# Shaping a nanobody against the ATP synthase epsilon chain

A leucine on one strand of the target, the ATP synthase epsilon chain, marks a site where hydrophobic side chains meet a strongly acidic loop. All structures here are computed, and each outcome reflects how a prediction rates the interface, not a measurement.

Target sequence: MKKSFKLEIVTPIKTFSFDNVTYAKCPGVNGYFGIMKNHTNSIINLTDGIISVKTDKDEIKFSCSYGIADINSDSSDDIEDKVLLLVENAQELEK

Starting nanobody: QLQLVESGGGLVQAGGSLRLSCTASGSTKIMGWFRQGPGKEREFVAVIRIRGGITYYVDSVKGRFTISRDNAKNTLYLQMNSLKSEDTAVYYCAAIESGASISRFYWGKGTRVTVSS

A model of the two together, with the target as the first chain:
């Protein structure tokens, strides 16, 4: 069974896409939370903070604005089996 | 190409109500409303996940705005009640297309809402 999921950070102007995410850490309005494969489908409010995206090889970080996480990571449809982080702004952090 | 057509904007006095509409030309999985006030960045107002009907609202509009959808007409609505001057903005319908390998927002042209006191 695949232990990774697709994740996209979607802003009004562009999308950052990751195919092999093993874990994502996101700034929720009630505290940071984690997303793994087969997380319960939900919508969670995001606040300003740092999104961390861990793949099998790398960890990439983004500063982000307020938004929402649309978690749909247990679908059998591979195109619809992804996590969407919908934010007003996101900027990849170096190092 | 997914096309989105908004309507329902106008001039309204504070405390009044408006209903915005948006018709989509194709299949969507998330639809919503954004707005851009004078001199401000575009911001989320409300979104709905089409499958399951889960909604999200920014705090400043909770209890005043209601997002809904008419599936038969493929039309998204935003019912705006108890309008305030800070709600003055161009309101944009936005959607994420179903089945796309890379998600992106598709946008309408916007409809202007002006709230006078």
């Amino acid at each position: 069974m695949k232990k990774s999921f697709k994740l996209e950070i979607v802003t009004p102007i562009k999308t950052f896409s990751f195919d092999n995410v093993t874990y994502a850490k996101c700034p929720g309005v009630n505290g940071y939370f984690g997303i793994m494969k087969n997380h319960t489908n939900s919508i969670i409010n995001l606040t300003d903070g740092i999104i961390s995206v861990k793949t099998d090889k790398d960890e990439i970080k983004f500063s982000c604005s307020y938004g929402i996480a649309d978690i749909n990571s247990d679908s059998s449809d591979d195109i619809e089996d992804k996590v969407l982080l919908l934010v007003e702004n996101a900027q990849e952090l170096e190092k | 190409q997914l096309q989105l057509v908004e309507s329902g904007g106008g001039l309204v006095q504070a405390g009044g109500s408006l209903r915005l509409s948006c018709t989509a030309s194709g299949s969507t999985k998330i639809m919503g409303w954004f707005r851009q006030g004078p001199g401000k960045e575009r911001e989320f107002v409300a979104v709905i996940r089409i499958r399951g009907g889960i909604t999200y609202y920014v705090d400043s509009v909770k209890g005043r705005f209601t997002i809904s959808r008419d599936n038969a007409k493929n039309t998204l609505y935003l019912q705006m009640n108890s309008l305030k001057s800070e709600d003055t903005a161009v309101y944009y319908c936005a959607a994420i297309e179903s089945g796309a390998s890379i998600s992106r927002f598709y946008w309408g042209k916007g409809t202007r809402v002006t709230v006078s006191s």

Numbering is sequential along each chain, not by an antibody scheme. Each trial edits the best nanobody so far, called the working design.

## The Leu86 patch and neighbouring strands

Trial 1 makes p.Phe105Trp in the nanobody's CDR3 loop, where phenylalanine rests against target Val10, Thr11 and Leu86. Predicted affinity increases, and the edit is kept. Tryptophan retains only the Leu86 contact. Its larger ring may fit that leucine better, but the contacts alone do not explain the gain.

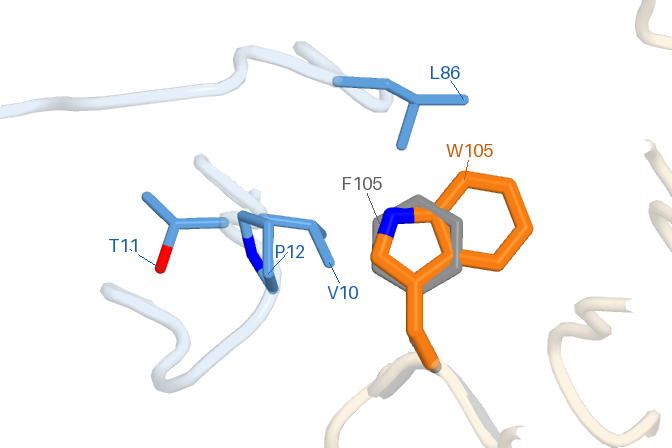
The p.Phe105Trp edit, with the old side chain gray, the new one orange, and target Val10, Thr11, Pro12 and Leu86 blue. Here and below, any dashes link polar atoms that lie close in one sampled model; the discussion ignores those that don't recur across predictions.

Trial 2 tests p.Arg51Tyr + p.Tyr56Thr around CDR2. Arg51 forms a salt bridge with target Asp74, while Tyr56 touches target Asn45 and Ile68 and hydrogen-bonds to Tyr66. Computed binding holds steady, and neither edit is adopted. Tyr51 finds no stable partner, while Thr56 meets target Ile43 and Ile68 and hydrogen-bonds to Asn45. The salt bridge seems dispensable, unless the threonine compensates.

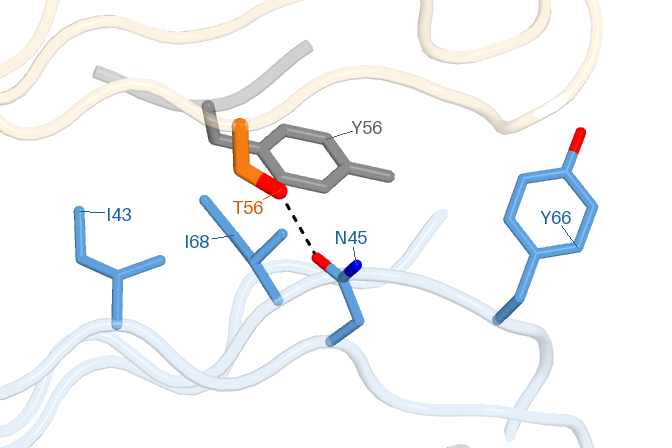
The p.Tyr56Thr edit beside target Ile43, Asn45, Tyr66 and Ile68.

Trial 3 applies p.Ile102Thr + p.Ser103Arg to CDR3. Ile102 leans on target Thr15; Ser103 makes backbone hydrogen bonds to target Glu8 and Thr15, and its hydroxyl also bonds to Glu8. Predicted affinity falls sharply, and the pair is dropped. The nanobody can no longer be placed reliably, so no new contacts can be read. A bulky arginine may disrupt the close backbone pairing.

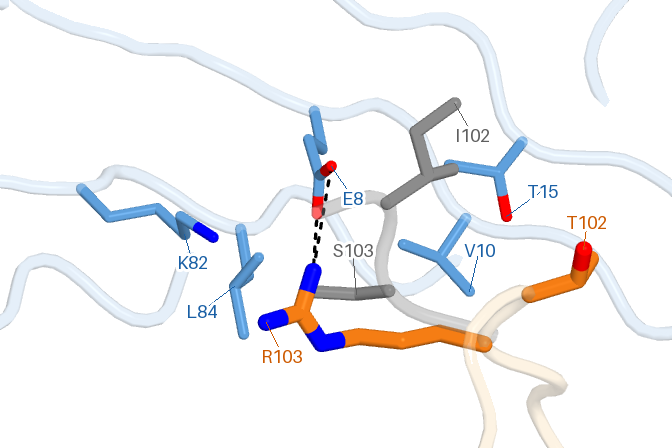
The p.Ile102Thr + p.Ser103Arg edits near target Glu8, Thr15 and Lys82.

Trial 4 introduces p.Arg104Glu + p.Trp105Phe. Arg104 only grazes target Val10 and Thr15, and Trp105 lies on target Leu86. Computed binding goes down, so the working design stands. Glu104 brushes Thr15, Phe105 recovers its original contacts, and nanobody Tyr56 loses its hydrogen bond. Given trial 1, removing tryptophan is a likely contributor.

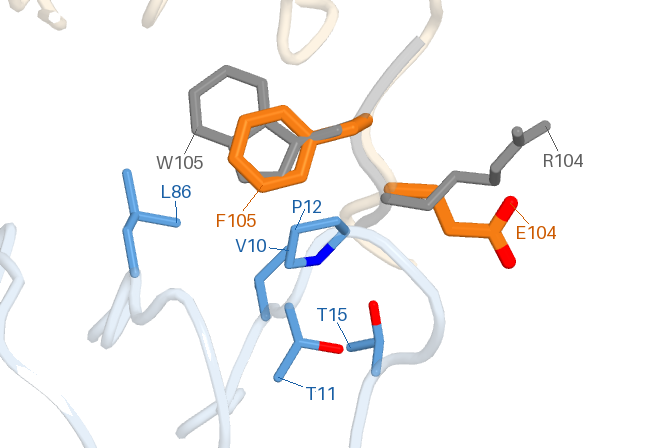
The p.Arg104Glu + p.Trp105Phe edits with target Val10, Thr11, Thr15 and Leu86.

Trial 5, p.Arg51Asn + p.Ser103Lys, replaces the arginine paired with target Asp74 and the serine bonded to target Glu8 and Thr15. The combination is predicted to impair binding and is discarded. Asn51 has no lasting contact, and the nanobody shifts. Lys103 forms a salt bridge with Glu8 and touches target Val10, but loses the Glu8 backbone bond and approaches the target's positive Lys82. Those costs may outweigh the new charge pair.

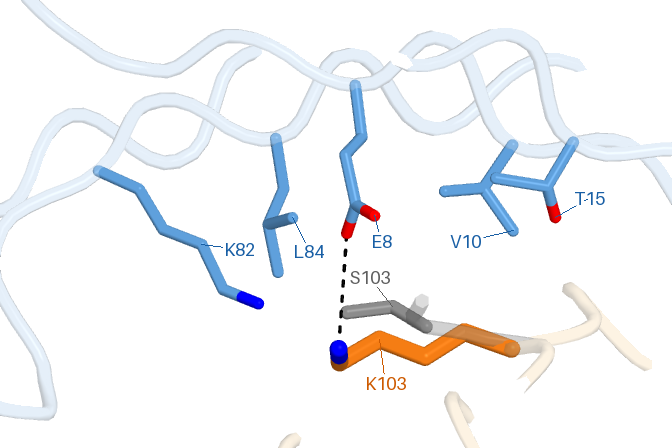
The p.Ser103Lys edit among target Glu8, Val10, Thr15 and Lys82.

Trial 6 changes the ring resting on target Leu86 with p.Trp105Tyr. Predicted affinity decreases, and tryptophan stays. Tyrosine reaches target Val10, Thr11 and Pro12 as well as Leu86, while hydrogen bonds rearrange elsewhere: nanobody Arg42 and Arg49 gain them, and Phe44, Tyr56 and Ala100 lose them. Touching more residues apparently need not mean a better overall fit.

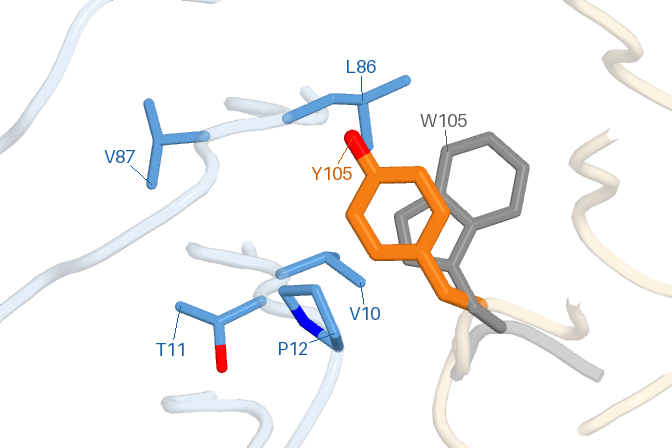
The p.Trp105Tyr edit against target Val10, Thr11, Pro12 and Leu86.

Trial 7, p.Tyr56Arg + p.Trp105Asn, exchanges two aromatics, the first contacting target Asn45, Tyr66 and Ile68, the second Leu86. Computed binding goes down, and both rings remain in the working design. Arg56 touches only target Ile43, and Asn105 only target Val10. Lost aromatic packing is a plausible cause, though the two effects cannot be separated.

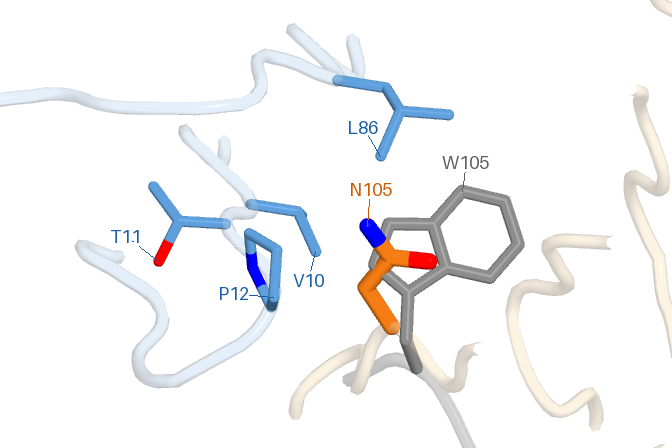
The p.Trp105Asn edit near target Val10, Thr11, Pro12 and Leu86.

Trial 8 isolates p.Ile102Thr, at the isoleucine lying against target Thr15. Predicted affinity is essentially unchanged, and the edit is set aside. Threonine, similarly branched, preserves that contact. This points to Arg103 as the main problem in trial 3.

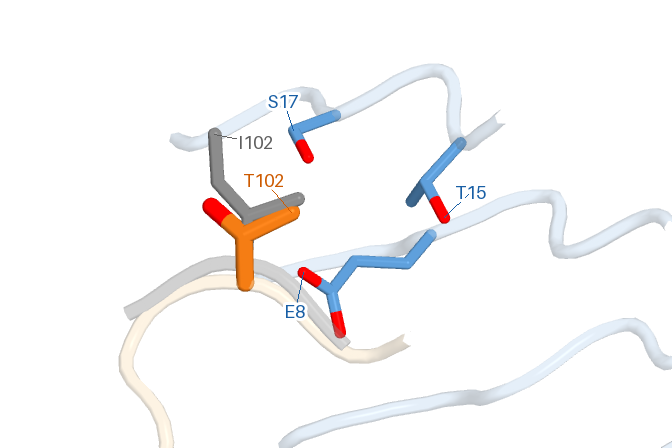
The p.Ile102Thr edit beside target Glu8, Thr15 and Ser17.

Trial 9 takes p.Tyr56Thr alone, removing the ring that meets target Asn45, Tyr66 and Ile68. Computed binding stays level, so tyrosine is retained. Threonine touches target Ile43 and hydrogen-bonds to Asn45, while nanobody Phe44 and Val58 pick up Ile68 and Tyr66, respectively. These residues may cover for the missing ring.

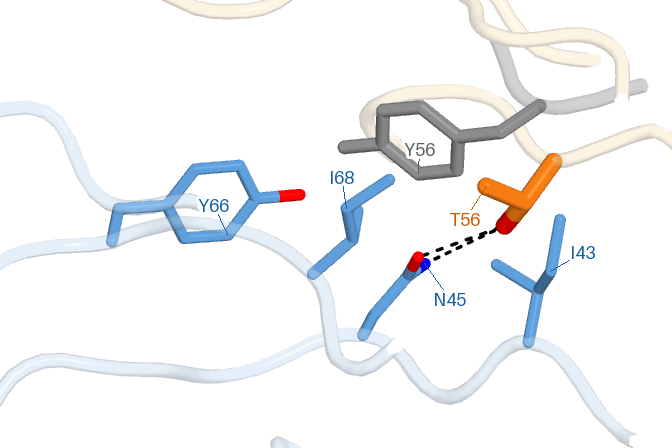
The p.Tyr56Thr edit with target Ile43, Asn45, Tyr66 and Ile68.

## The acidic loop and the surrounding surface

Trial 10 combines p.Lys29Arg + p.Arg104Gln. Lys29, in CDR1, sits near the like-charged target Lys82, and Arg104 skims target Val10 and Thr15. Predicted affinity rises, and both edits enter the working design. Gln104 remains peripheral, whereas Arg29 forms salt bridges with target Asp70 and Glu80, bonds to the Glu80 and Lys82 backbones, and lies against Leu84. Arginine's ability to donate several hydrogen bonds could explain the gain, although neither edit is tested alone.

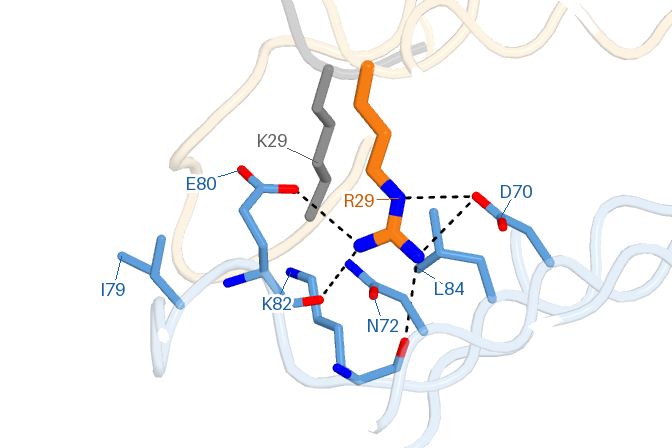
The p.Lys29Arg edit among target Asp70, Glu80, Lys82 and Leu84.

Trial 11, p.Arg29Asn + p.Arg49Leu, alters that network together with nanobody Arg49, which touches target Ile43 and pairs with Asp70. Predicted affinity falls, and both arginines stay. Asn29 has no steady partner, and Leu49 touches Ile43 and Asp70 without offering a charge. Depriving Asp70 of both salt bridges probably contributes.

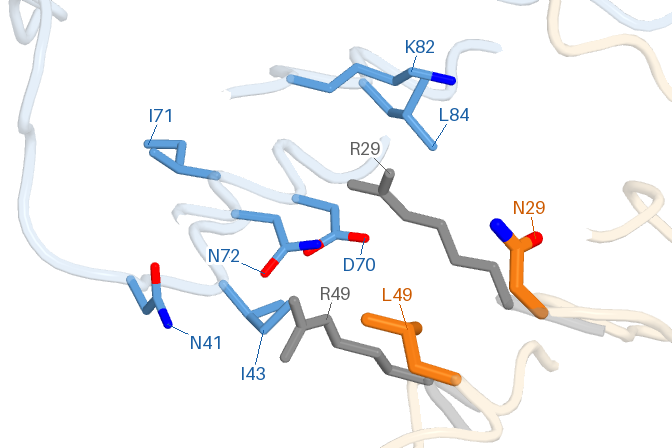
The p.Arg29Asn + p.Arg49Leu edits near target Ile43, Asp70, Lys82 and Leu84.

Trial 12 makes p.Ile102Arg + p.Gln104Arg, where isoleucine rests on target Thr15 and glutamine scarcely reaches Val10 and Thr15. Computed binding hardly moves, and neither edit is kept. Arg102 maintains the packing and bonds to the Thr15 backbone, Arg104 stays marginal, and nanobody Gly99 loses its bond to target Glu80. Both edited positions appear tolerant.

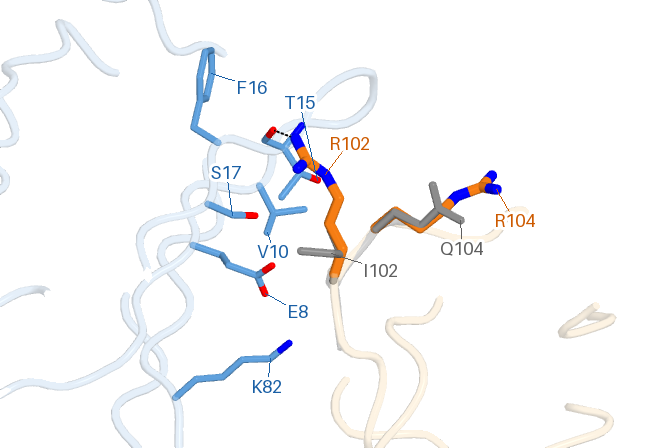
The p.Ile102Arg + p.Gln104Arg edits beside target Val10, Thr15 and Ser17.

Trial 13 restores two starting residues with p.Arg29Lys + p.Trp105Phe, replacing the arginine paired with target Asp70 and Glu80 and the tryptophan on Leu86. This is predicted to impair binding and is not carried forward. Lys29 touches target Leu84 but lacks the salt bridges and again sits near Lys82. Phe105 contacts target Val10, Thr11 and Pro12 instead of Leu86. Either loss could matter.

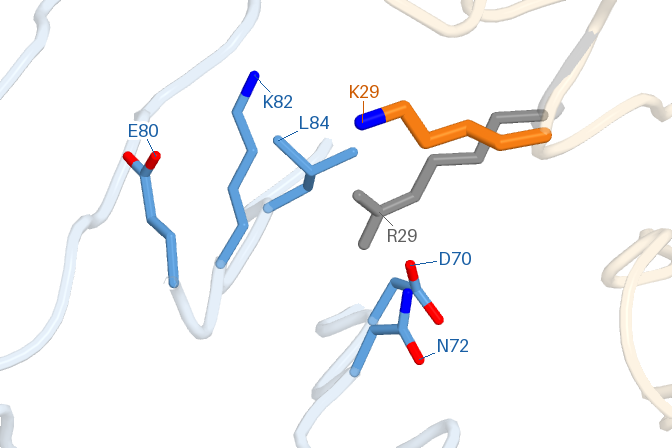
The p.Arg29Lys edit with target Asp70, Glu80, Lys82 and Leu84.

Trial 14 brings in p.Tyr56Phe + p.Gly99Lys. Tyr56 now rests on target Asn45 and Ile68 without a hydrogen bond, and Gly99 in CDR3 makes a backbone bond to target Glu80. Computed binding goes up, and the working design takes both edits. Phe56 adds packing against target Tyr66. Lys99 lies along target Asp77, Asp78 and Ile79 and bonds to the Asp77 backbone, while nanobody Arg29 gives up its Glu80 salt bridge. Shedding an idle hydroxyl, placing a positive chain along the acidic loop, or both may help.

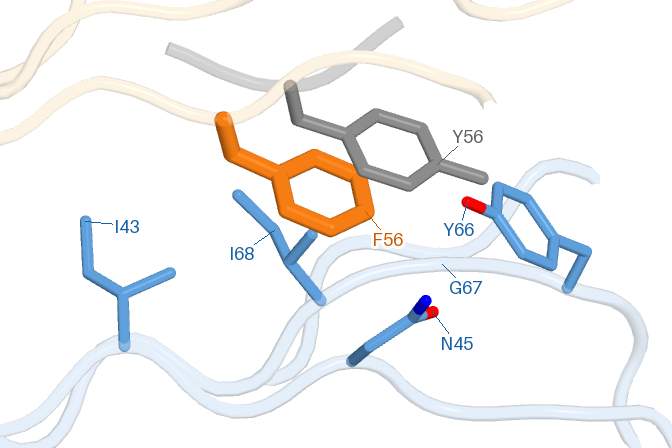
The p.Tyr56Phe edit against target Asn45, Tyr66 and Ile68.

Trial 15 tests p.Ile96Leu + p.Ser98Arg in CDR3. Ile96 spans target Leu84 and Leu86, and Ser98 pairs backbone to backbone with target Glu80. Predicted affinity remains about the same, leaving the working design intact. Leu96 keeps only Leu86, and Arg98 trades the backbone bond for a salt bridge with target Asp78. Gains and losses may cancel.

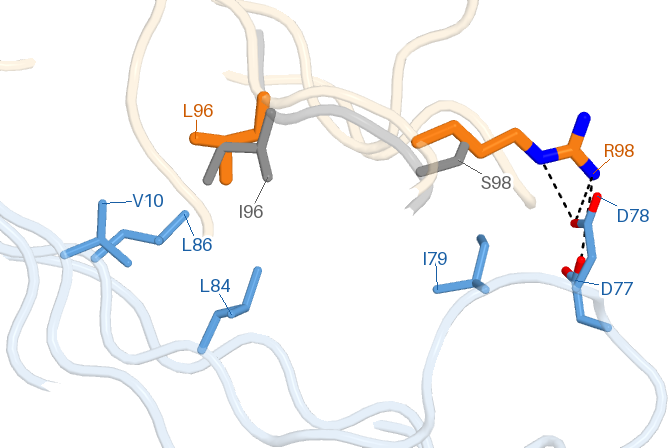
The p.Ile96Leu + p.Ser98Arg edits near target Asp78, Leu84 and Leu86.

## Between target Glu8 and Lys82

Trial 16 makes p.Ser103Asp. Besides its backbone bonds, the serine now hydrogen-bonds to both target Glu8 and Lys82. Predicted affinity decreases, so serine stays. Aspartate keeps the backbone bonds and pairs with Lys82, but presses against the negative Glu8, and nanobody Arg29 loses its bonds to the target backbone. As with lysine here, a charge that attracts one neighbour probably repels the other.

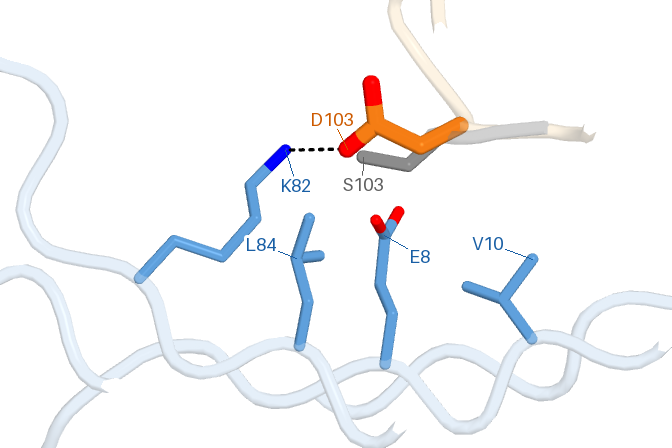
The p.Ser103Asp edit among target Glu8, Val10, Lys82 and Leu84.

## The whole interface

The best design carries p.Lys29Arg + p.Tyr56Phe + p.Gly99Lys + p.Arg104Gln + p.Phe105Trp. Its predicted affinity is far above the starting nanobody's, and its interface is modelled with moderate confidence.

Final nanobody: QLQLVESGGGLVQAGGSLRLSCTASGSTRIMGWFRQGPGKEREFVAVIRIRGGITFYVDSVKGRFTISRDNAKNTLYLQMNSLKSEDTAVYYCAAIESKASISQWYWGKGTRVTVSS

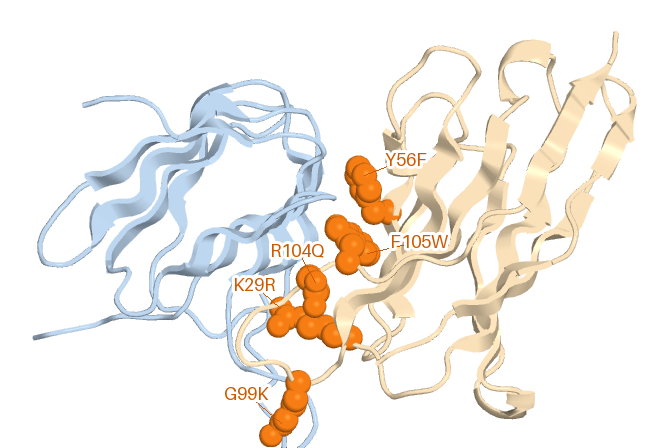
The final complex, with the target pale blue, the nanobody pale orange, and side chains that differ from the start as orange spheres.

The predictions favor hydrophobic cover for target Leu86, supplied by nanobody Ile30, Phe44, Ile96 and a tryptophan at 105. They also favor arginines at 29 and 49 facing target Asp70, and a small, neutral serine at 103 between target Glu8 and Lys82. Nanobody Phe56 against target Tyr66 and nanobody Lys99 along the acidic loop are supported only as a pair, while positions 102 and 104 appear more permissive. The changes to avoid in the binder are a smaller side chain at 105, either charge at 103, and removal of both arginines that meet Asp70.